Researcher: The target is a YwqK family antitoxin from a Cytophagales toxin-antitoxin system.

Target sequence: MRCYFFALLGLAASACTTAVPGRQHAAFWRTNGYDRQGEQQGRWRTYYDDKNKQTRLTRGRYRHGRPVGHWRYYTQLGTLDHAERYRRDYSDITFYHPNGQVSQKGRARVADEGTVLHYFWFGEWRKFSETGRLVEIDTYEKGQQVASQPIQDM

Starting minibinder: QERALYVINIQRNPSGSFTLRFDLRGIDDPDSPEGRRLRRRLRNLLLQLARTDRDSSEYVRFVFIPDR

The predicted pose of the binder on its target:
């Protein structure tokens, strides 16, 4: 008999998934599930090819319908394209060069404006060379780039 | 008498931001648990598109109108 205990009680033993019929696969044991209120919950994963699930696209977590923690987006080559860290009212976003060095960092937010949801970049976005050197700071206000400041290489 | 109408239009703006416009006509109270849940689902859809479709131009989503 095998028990999935890690997901339920946090022990290191083999986990035993308790059977709640009809919800045993997606919600309970690590992918694309929902809570009792029908909100997205737990680990979520998507793929470029959902049928074969060979090439990952997106991975992250929801808590009661809200994205939380670290989220990752991958290229079709399997490299990390960008990552997000969800905060209370915004996310920190990091993009990467193909060589794995940071290419750009900044913040994004979703504003609820009644019948409109607006996802936008805001504040200072920093761009880096493939060697890690800061090369540009762009300033955004509600998604509009309002300033761009190249950094001279000294 | 009551039906759920979802009018969803998602647009990538020239600046790179995304706008999702919606109308929850089947929801009498947008601050109800159902209304809040649906707005969370729409927010997650918007975020999913922003993550995976950084270079896309424009999206148009279908209007869902219940038959009866």

Modeller: All structures and effects on binding here are computed predictions, plausible perhaps, but not measurements.

Researcher: What does L46N do in the binder's helix?

Modeller: It is expected to reduce affinity sharply. Leu46 rests against the target's Leu117 and Tyr119, whereas with asparagine the binder cannot be placed reliably. A polar amide probably suits this hydrophobic patch poorly.

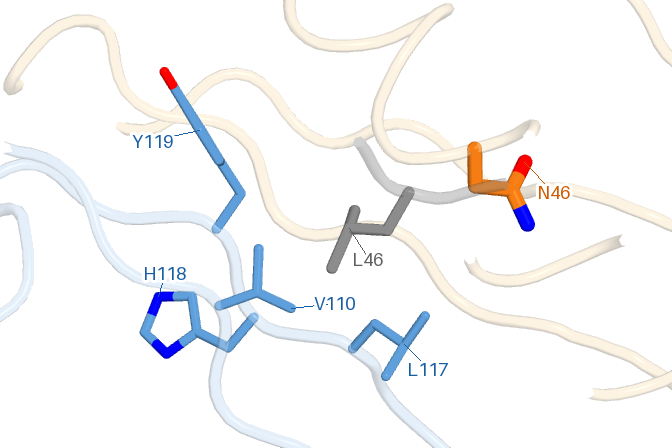
L46N near target Leu117 and Tyr119, with the old side chain gray, the new one orange and target residues blue. Each close-up shows one of several predicted models, with close polar atoms joined by dashes; the text counts only contacts that most of the models share.

Researcher: And S15M, in a binder loop?

Modeller: Predicted affinity is about unchanged, so serine stays. Ser15 hydrogen-bonds to the backbone of target Gly143 and touches Gln144, while methionine only grazes target Trp121. The binder shifts and its Gly16 gains a backbone hydrogen bond with Trp121, so gains and losses may cancel.

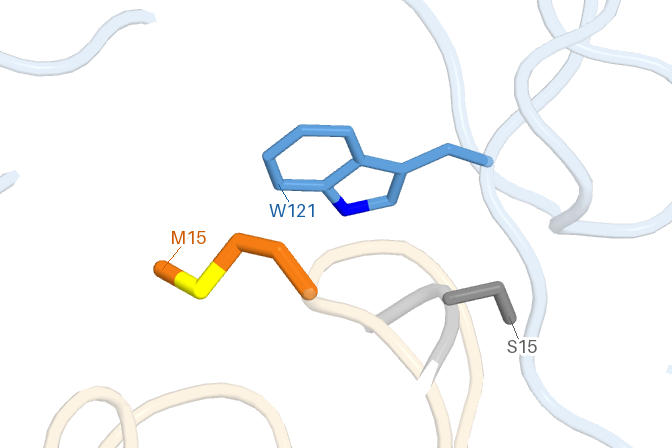
S15M beside target Trp121, with the old binder laid onto the new pose.

Researcher: What about S17T, in the binder's second strand?

Modeller: That is expected to reduce affinity. Ser17 hydrogen-bonds to target His118 and touches Phe120. Threonine keeps Phe120 and reaches target Gly143, but loses the hydrogen bond, and binder Leu20 slips off the side chain of target Leu117. The extra methyl may disturb how the strands fit together.

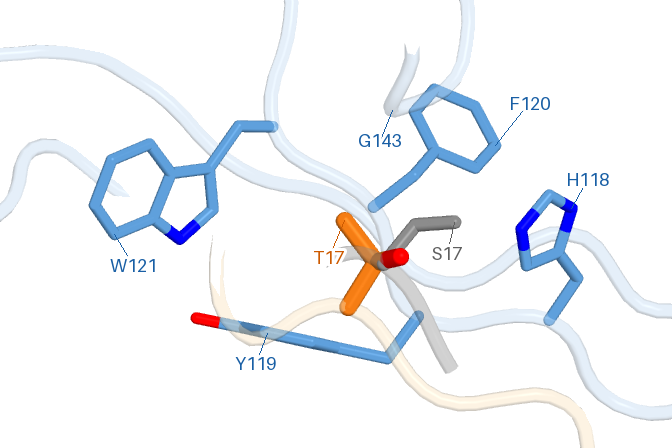
S17T among target His118, Phe120 and Gly143.

Researcher: How does R54D fare, in the loop after the binder's helix?

Modeller: Affinity is expected to fall. Arg54 forms a salt bridge with target Asp81 and lies against Phe95, while aspartate finds no lasting partner. A short, negative side chain presumably cannot replace arginine beside an acidic residue.

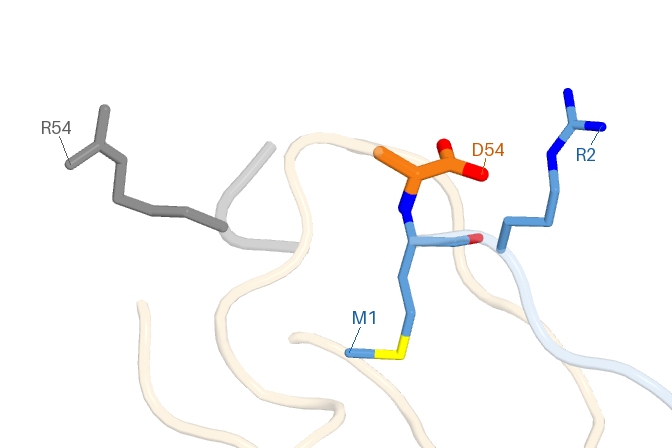
R54D with target Met1 and Arg2, the old binder laid onto the new pose.

Researcher: Back at binder position 15, what does S15P do?

Modeller: It is expected to enhance affinity, and this design becomes the running best. Proline trades serine's contacts with target Gly143 and Gln144 for packing against Trp121. In the shifted pose, binder Gly16 pairs with the Trp121 backbone and binder Arg41 meets target Tyr34, though some strand packing is lost. Methionine gives the same backbone bond without benefit, so proline's rigidity or its fit against the tryptophan may be the difference.

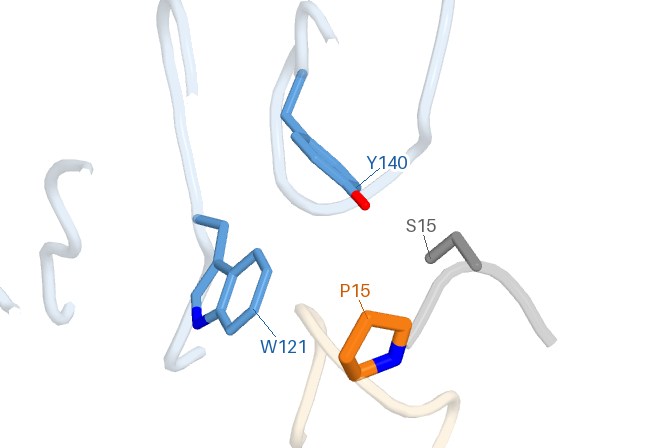
S15P near target Trp121 and Tyr140, with the old binder laid onto the new pose.

Researcher: With Pro15 carried forward, what about V63F in the binder's tail?

Modeller: It is expected to leave affinity much the same, and is not kept. Neither side chain holds on to the target. Binder Leu45 gains contact with target Phe6, without evident benefit.

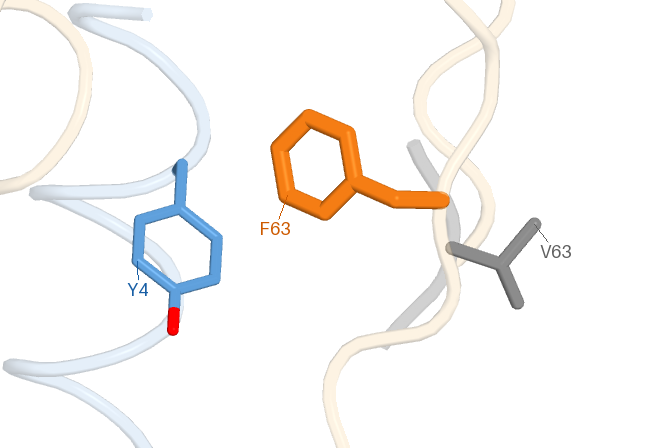
V63F with target Tyr4.

Researcher: And L49F, in the binder's helix?

Modeller: No real change in affinity is predicted, so leucine stays. The pose shifts, but neither residue engages the target steadily, which suggests the ring has nothing useful to reach.

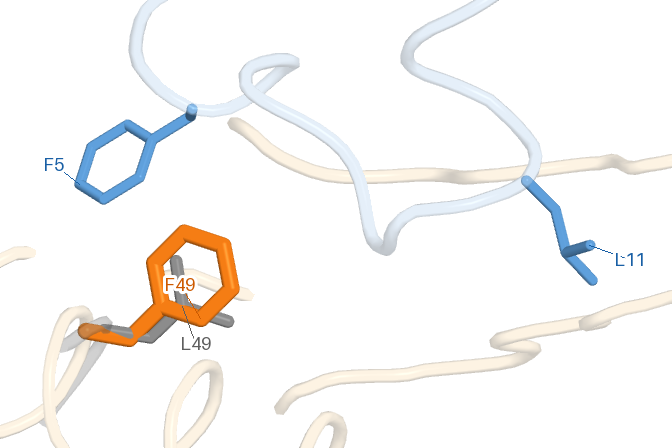
L49F with target Phe5 and Leu11.

Researcher: What happens with E58L, in the binder's tail?

Modeller: The mutation is expected to reduce affinity. Glu58 has no stable target contact, while leucine touches target Tyr119 and pairs with its backbone, in a different binding pose. In the running best, binder Phe18 pairs with that tyrosine, so the new contact probably comes at the expense of a better arrangement.

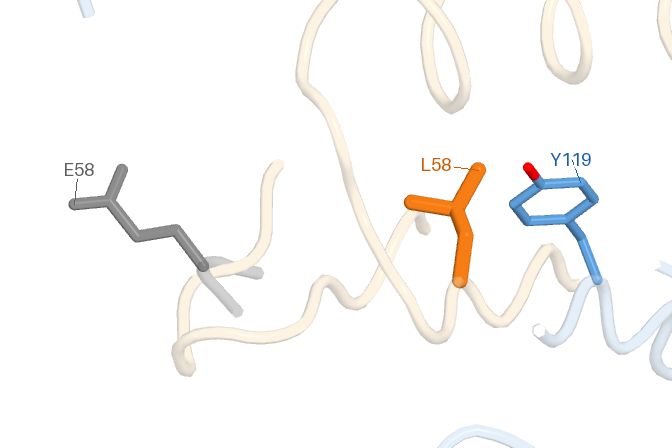
E58L beside target Tyr119, with the old binder laid onto the new pose.

Researcher: And D53Y, just past the binder's helix?

Modeller: Lower affinity is expected. Neither aspartate nor tyrosine makes a persistent target contact. The pose shifts, but the contacts do not explain the loss.

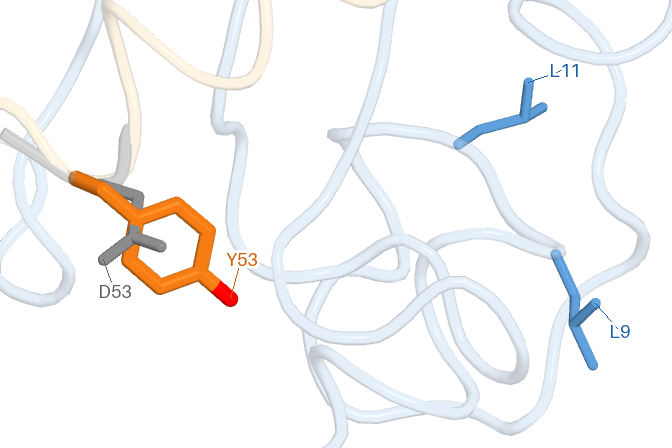
D53Y with target Leu9 and Leu11.

Researcher: What does N44R do, in the binder's helix?

Modeller: It is expected to reduce affinity greatly. Asn44 hydrogen-bonds to the target's Gln40 and Gly65 backbone, and sits against Tyr62. Arginine keeps Gln40 and Tyr62 but loses Gly65, and binder Arg41 lets go of target Tyr34 and Gly38. A long, positive side chain may be hard to accommodate on this already arginine-rich helix.

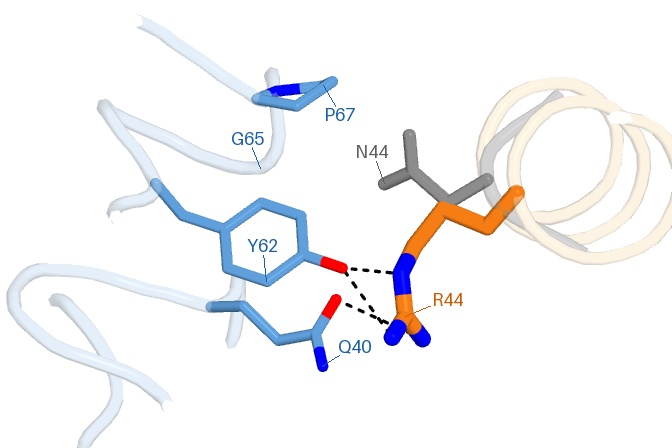
N44R among target Gln40, Tyr62 and Gly65.

Researcher: How about F22S, in the binder's second strand?

Modeller: A large drop in affinity is predicted. Phe22 lies across target Thr115, Val116 and Leu117. Serine preserves the backbone hydrogen bond to Thr115 but none of that packing, suggesting that strand pairing needs nonpolar cover here.

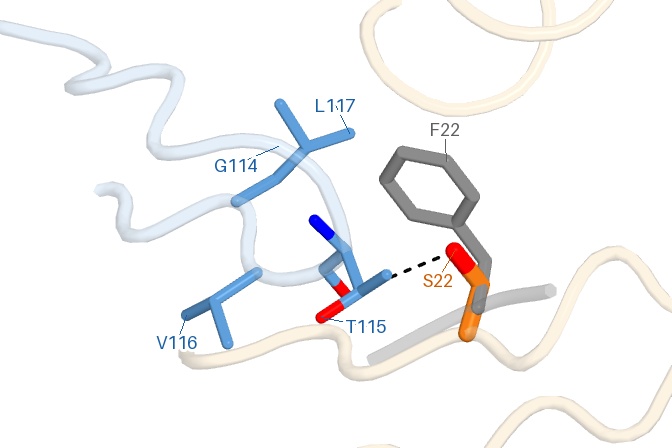
F22S beside target Thr115, Val116 and Leu117.

Researcher: Returning to binder position 44, what about N44E?

Modeller: Affinity is expected to hold about level, and asparagine stays. Glutamate gives up the bonds to target Gln40 and Gly65 but hydrogen-bonds to Tyr62, while binder Arg41 gains a salt bridge with target Glu39. Arg41 loses the same contacts as in N44R, so those losses alone cannot explain that design's fall. Charge, size or the compensating bonds may separate the two.

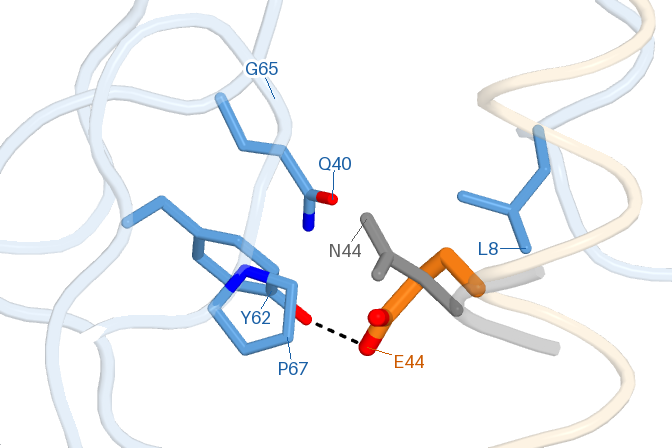
N44E among target Gln40, Tyr62 and Gly65.

Researcher: And A50L, further along the binder's helix?

Modeller: That is expected to reduce affinity. Ala50 nestles against target Tyr119, a contact leucine loses. The binder shifts, its Phe22 leaves target Val116 and Leu117, and its Arg39 loses the salt bridge to target Asp112, although binder Arg43 takes that over. There seems to be room only for a small side chain.

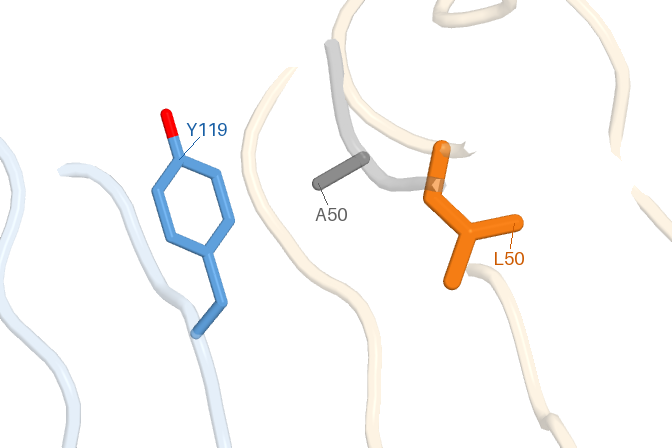
A50L with target Tyr119.

Researcher: What does L45N do in the same helix?

Modeller: Predicted affinity goes down. Leu45 has no steady partner, and asparagine adds a hydrogen bond to target Gln40. However, the pose moves and binder Phe22 loses its backbone bond to target Thr115, along with packing there and at Val116. That probably outweighs the gain.

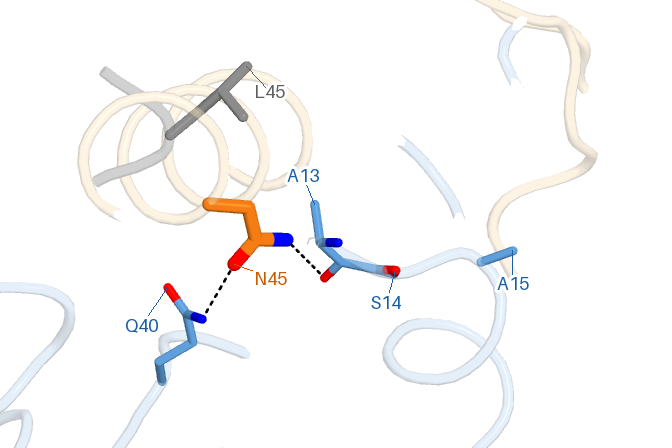
L45N with target Ala13, Ser14, Ala15 and Gln40.

Researcher: And Q48I, a turn further on?

Modeller: It is expected to reduce affinity. Gln48 only brushes target Thr46, Leu57, Thr58 and Tyr73, while isoleucine settles against Leu57 and Thr58. Contacts rearrange elsewhere, with binder Arg43 leaving target Val110 and binder Leu46 leaving target Leu117. Closer local packing may unseat the rest of the helix.

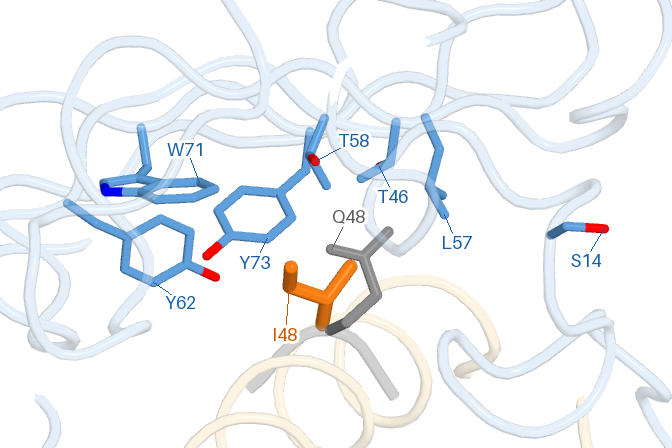
Q48I among target Thr46, Leu57, Thr58 and Tyr73.

Researcher: What about V63L, in the binder's tail?

Modeller: Expected affinity hardly moves, so valine stays. Like valine and phenylalanine, leucine forms no lasting target contact here. Binder Phe22 gains target Gly114, while binder Arg41 loses target Tyr34.

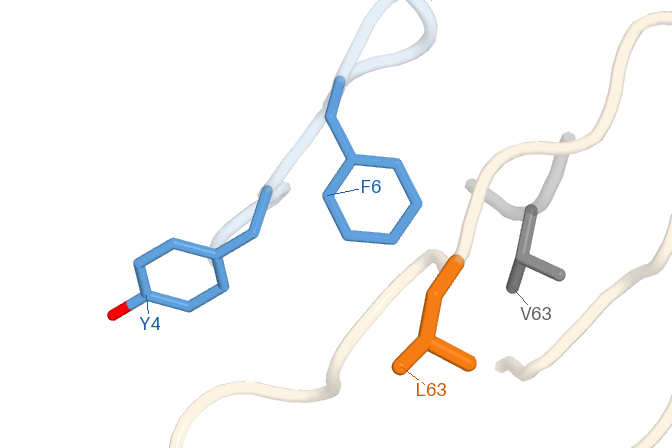
V63L with target Tyr4 and Phe6.

Researcher: How does P15Y fare, in the loop before the binder's second strand?

Modeller: It is expected to reduce affinity severely. Pro15 rests against target Trp121, but with tyrosine no dependable pose emerges. Since serine and flexible methionine are both tolerated, the bulky ring is a likelier cause than the loss of proline alone.

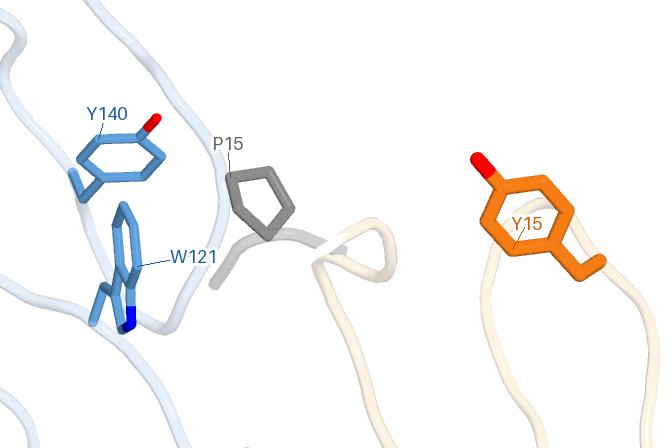
P15Y near target Trp121 and Tyr140, with the variant laid onto the earlier design's pose.

Researcher: And V60D, in the binder's tail?

Modeller: This mutation is expected to enhance affinity, and it joins the running best. Val60 has no regular target contact, whereas aspartate touches target Met1 in a shifted pose. A negative charge may suit the target's amino terminus and Arg2, or simply suit an exposed position, but no salt bridge is predicted and the reason is uncertain.

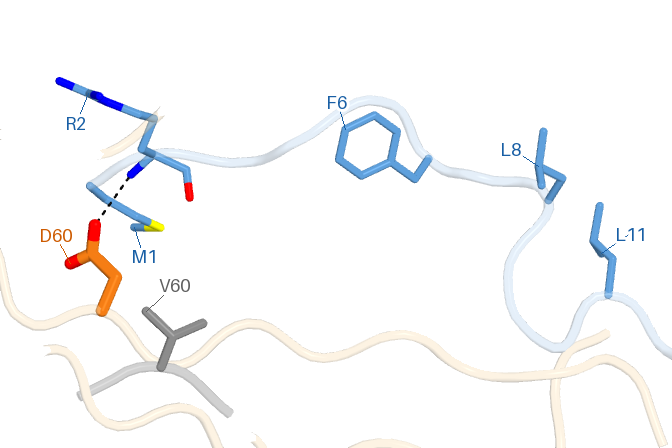
V60D with target Met1, Arg2 and Phe6.

Researcher: Which design is best overall?

Modeller: S15P/V60D, which has a confidently modelled interface and is expected to enhance affinity greatly over the start.

Final sequence: QERALYVINIQRNPPGSFTLRFDLRGIDDPDSPEGRRLRRRLRNLLLQLARTDRDSSEYDRFVFIPDR

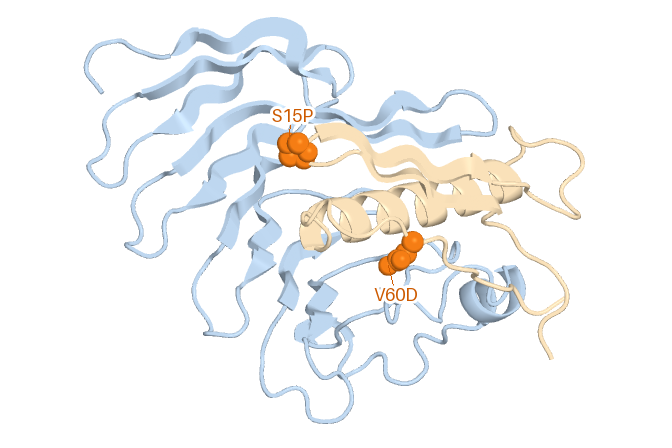
The final complex, with the target pale blue, the binder pale orange and the S15P/V60D side chains as orange spheres.

Researcher: What does this target want from a binder?

Modeller: The predictions favor a binder strand whose Gly16, Phe18, Leu20 and Phe22 pair with the backbone of target Trp121, Tyr119, Leu117 and Thr115. Proline at 15 leads into it, serine at 17 bonds to target His118, and a large nonpolar side chain at 22 covers the target strand.

On the binder's helix, they favor hydrophobic Leu46 and small Ala50 against target Tyr119, asparagine or glutamate at 44, leucine at 45, and glutamine at 48, which in the final design bonds to target Thr46 and Thr58. Binder Leu47 adds packing, and Arg39, Arg40 and Arg51 form salt bridges with target Asp112, Glu39 and Glu84, though no mutation tests these. Beyond the helix, aspartate is preferred to valine at 60, and arginine to aspartate at 54, although Arg54 has no steady contact in the final complex.

They disfavor small polar replacements at binder positions 22 and 46, tyrosine at 15 or 53, arginine at 44 and extra bulk at 17 or 50. Larger hydrophobic residues at 49 and 63 bring nothing. New local contacts, as at 45, 48 and 58, are best avoided when they pull the strand or helix out of place.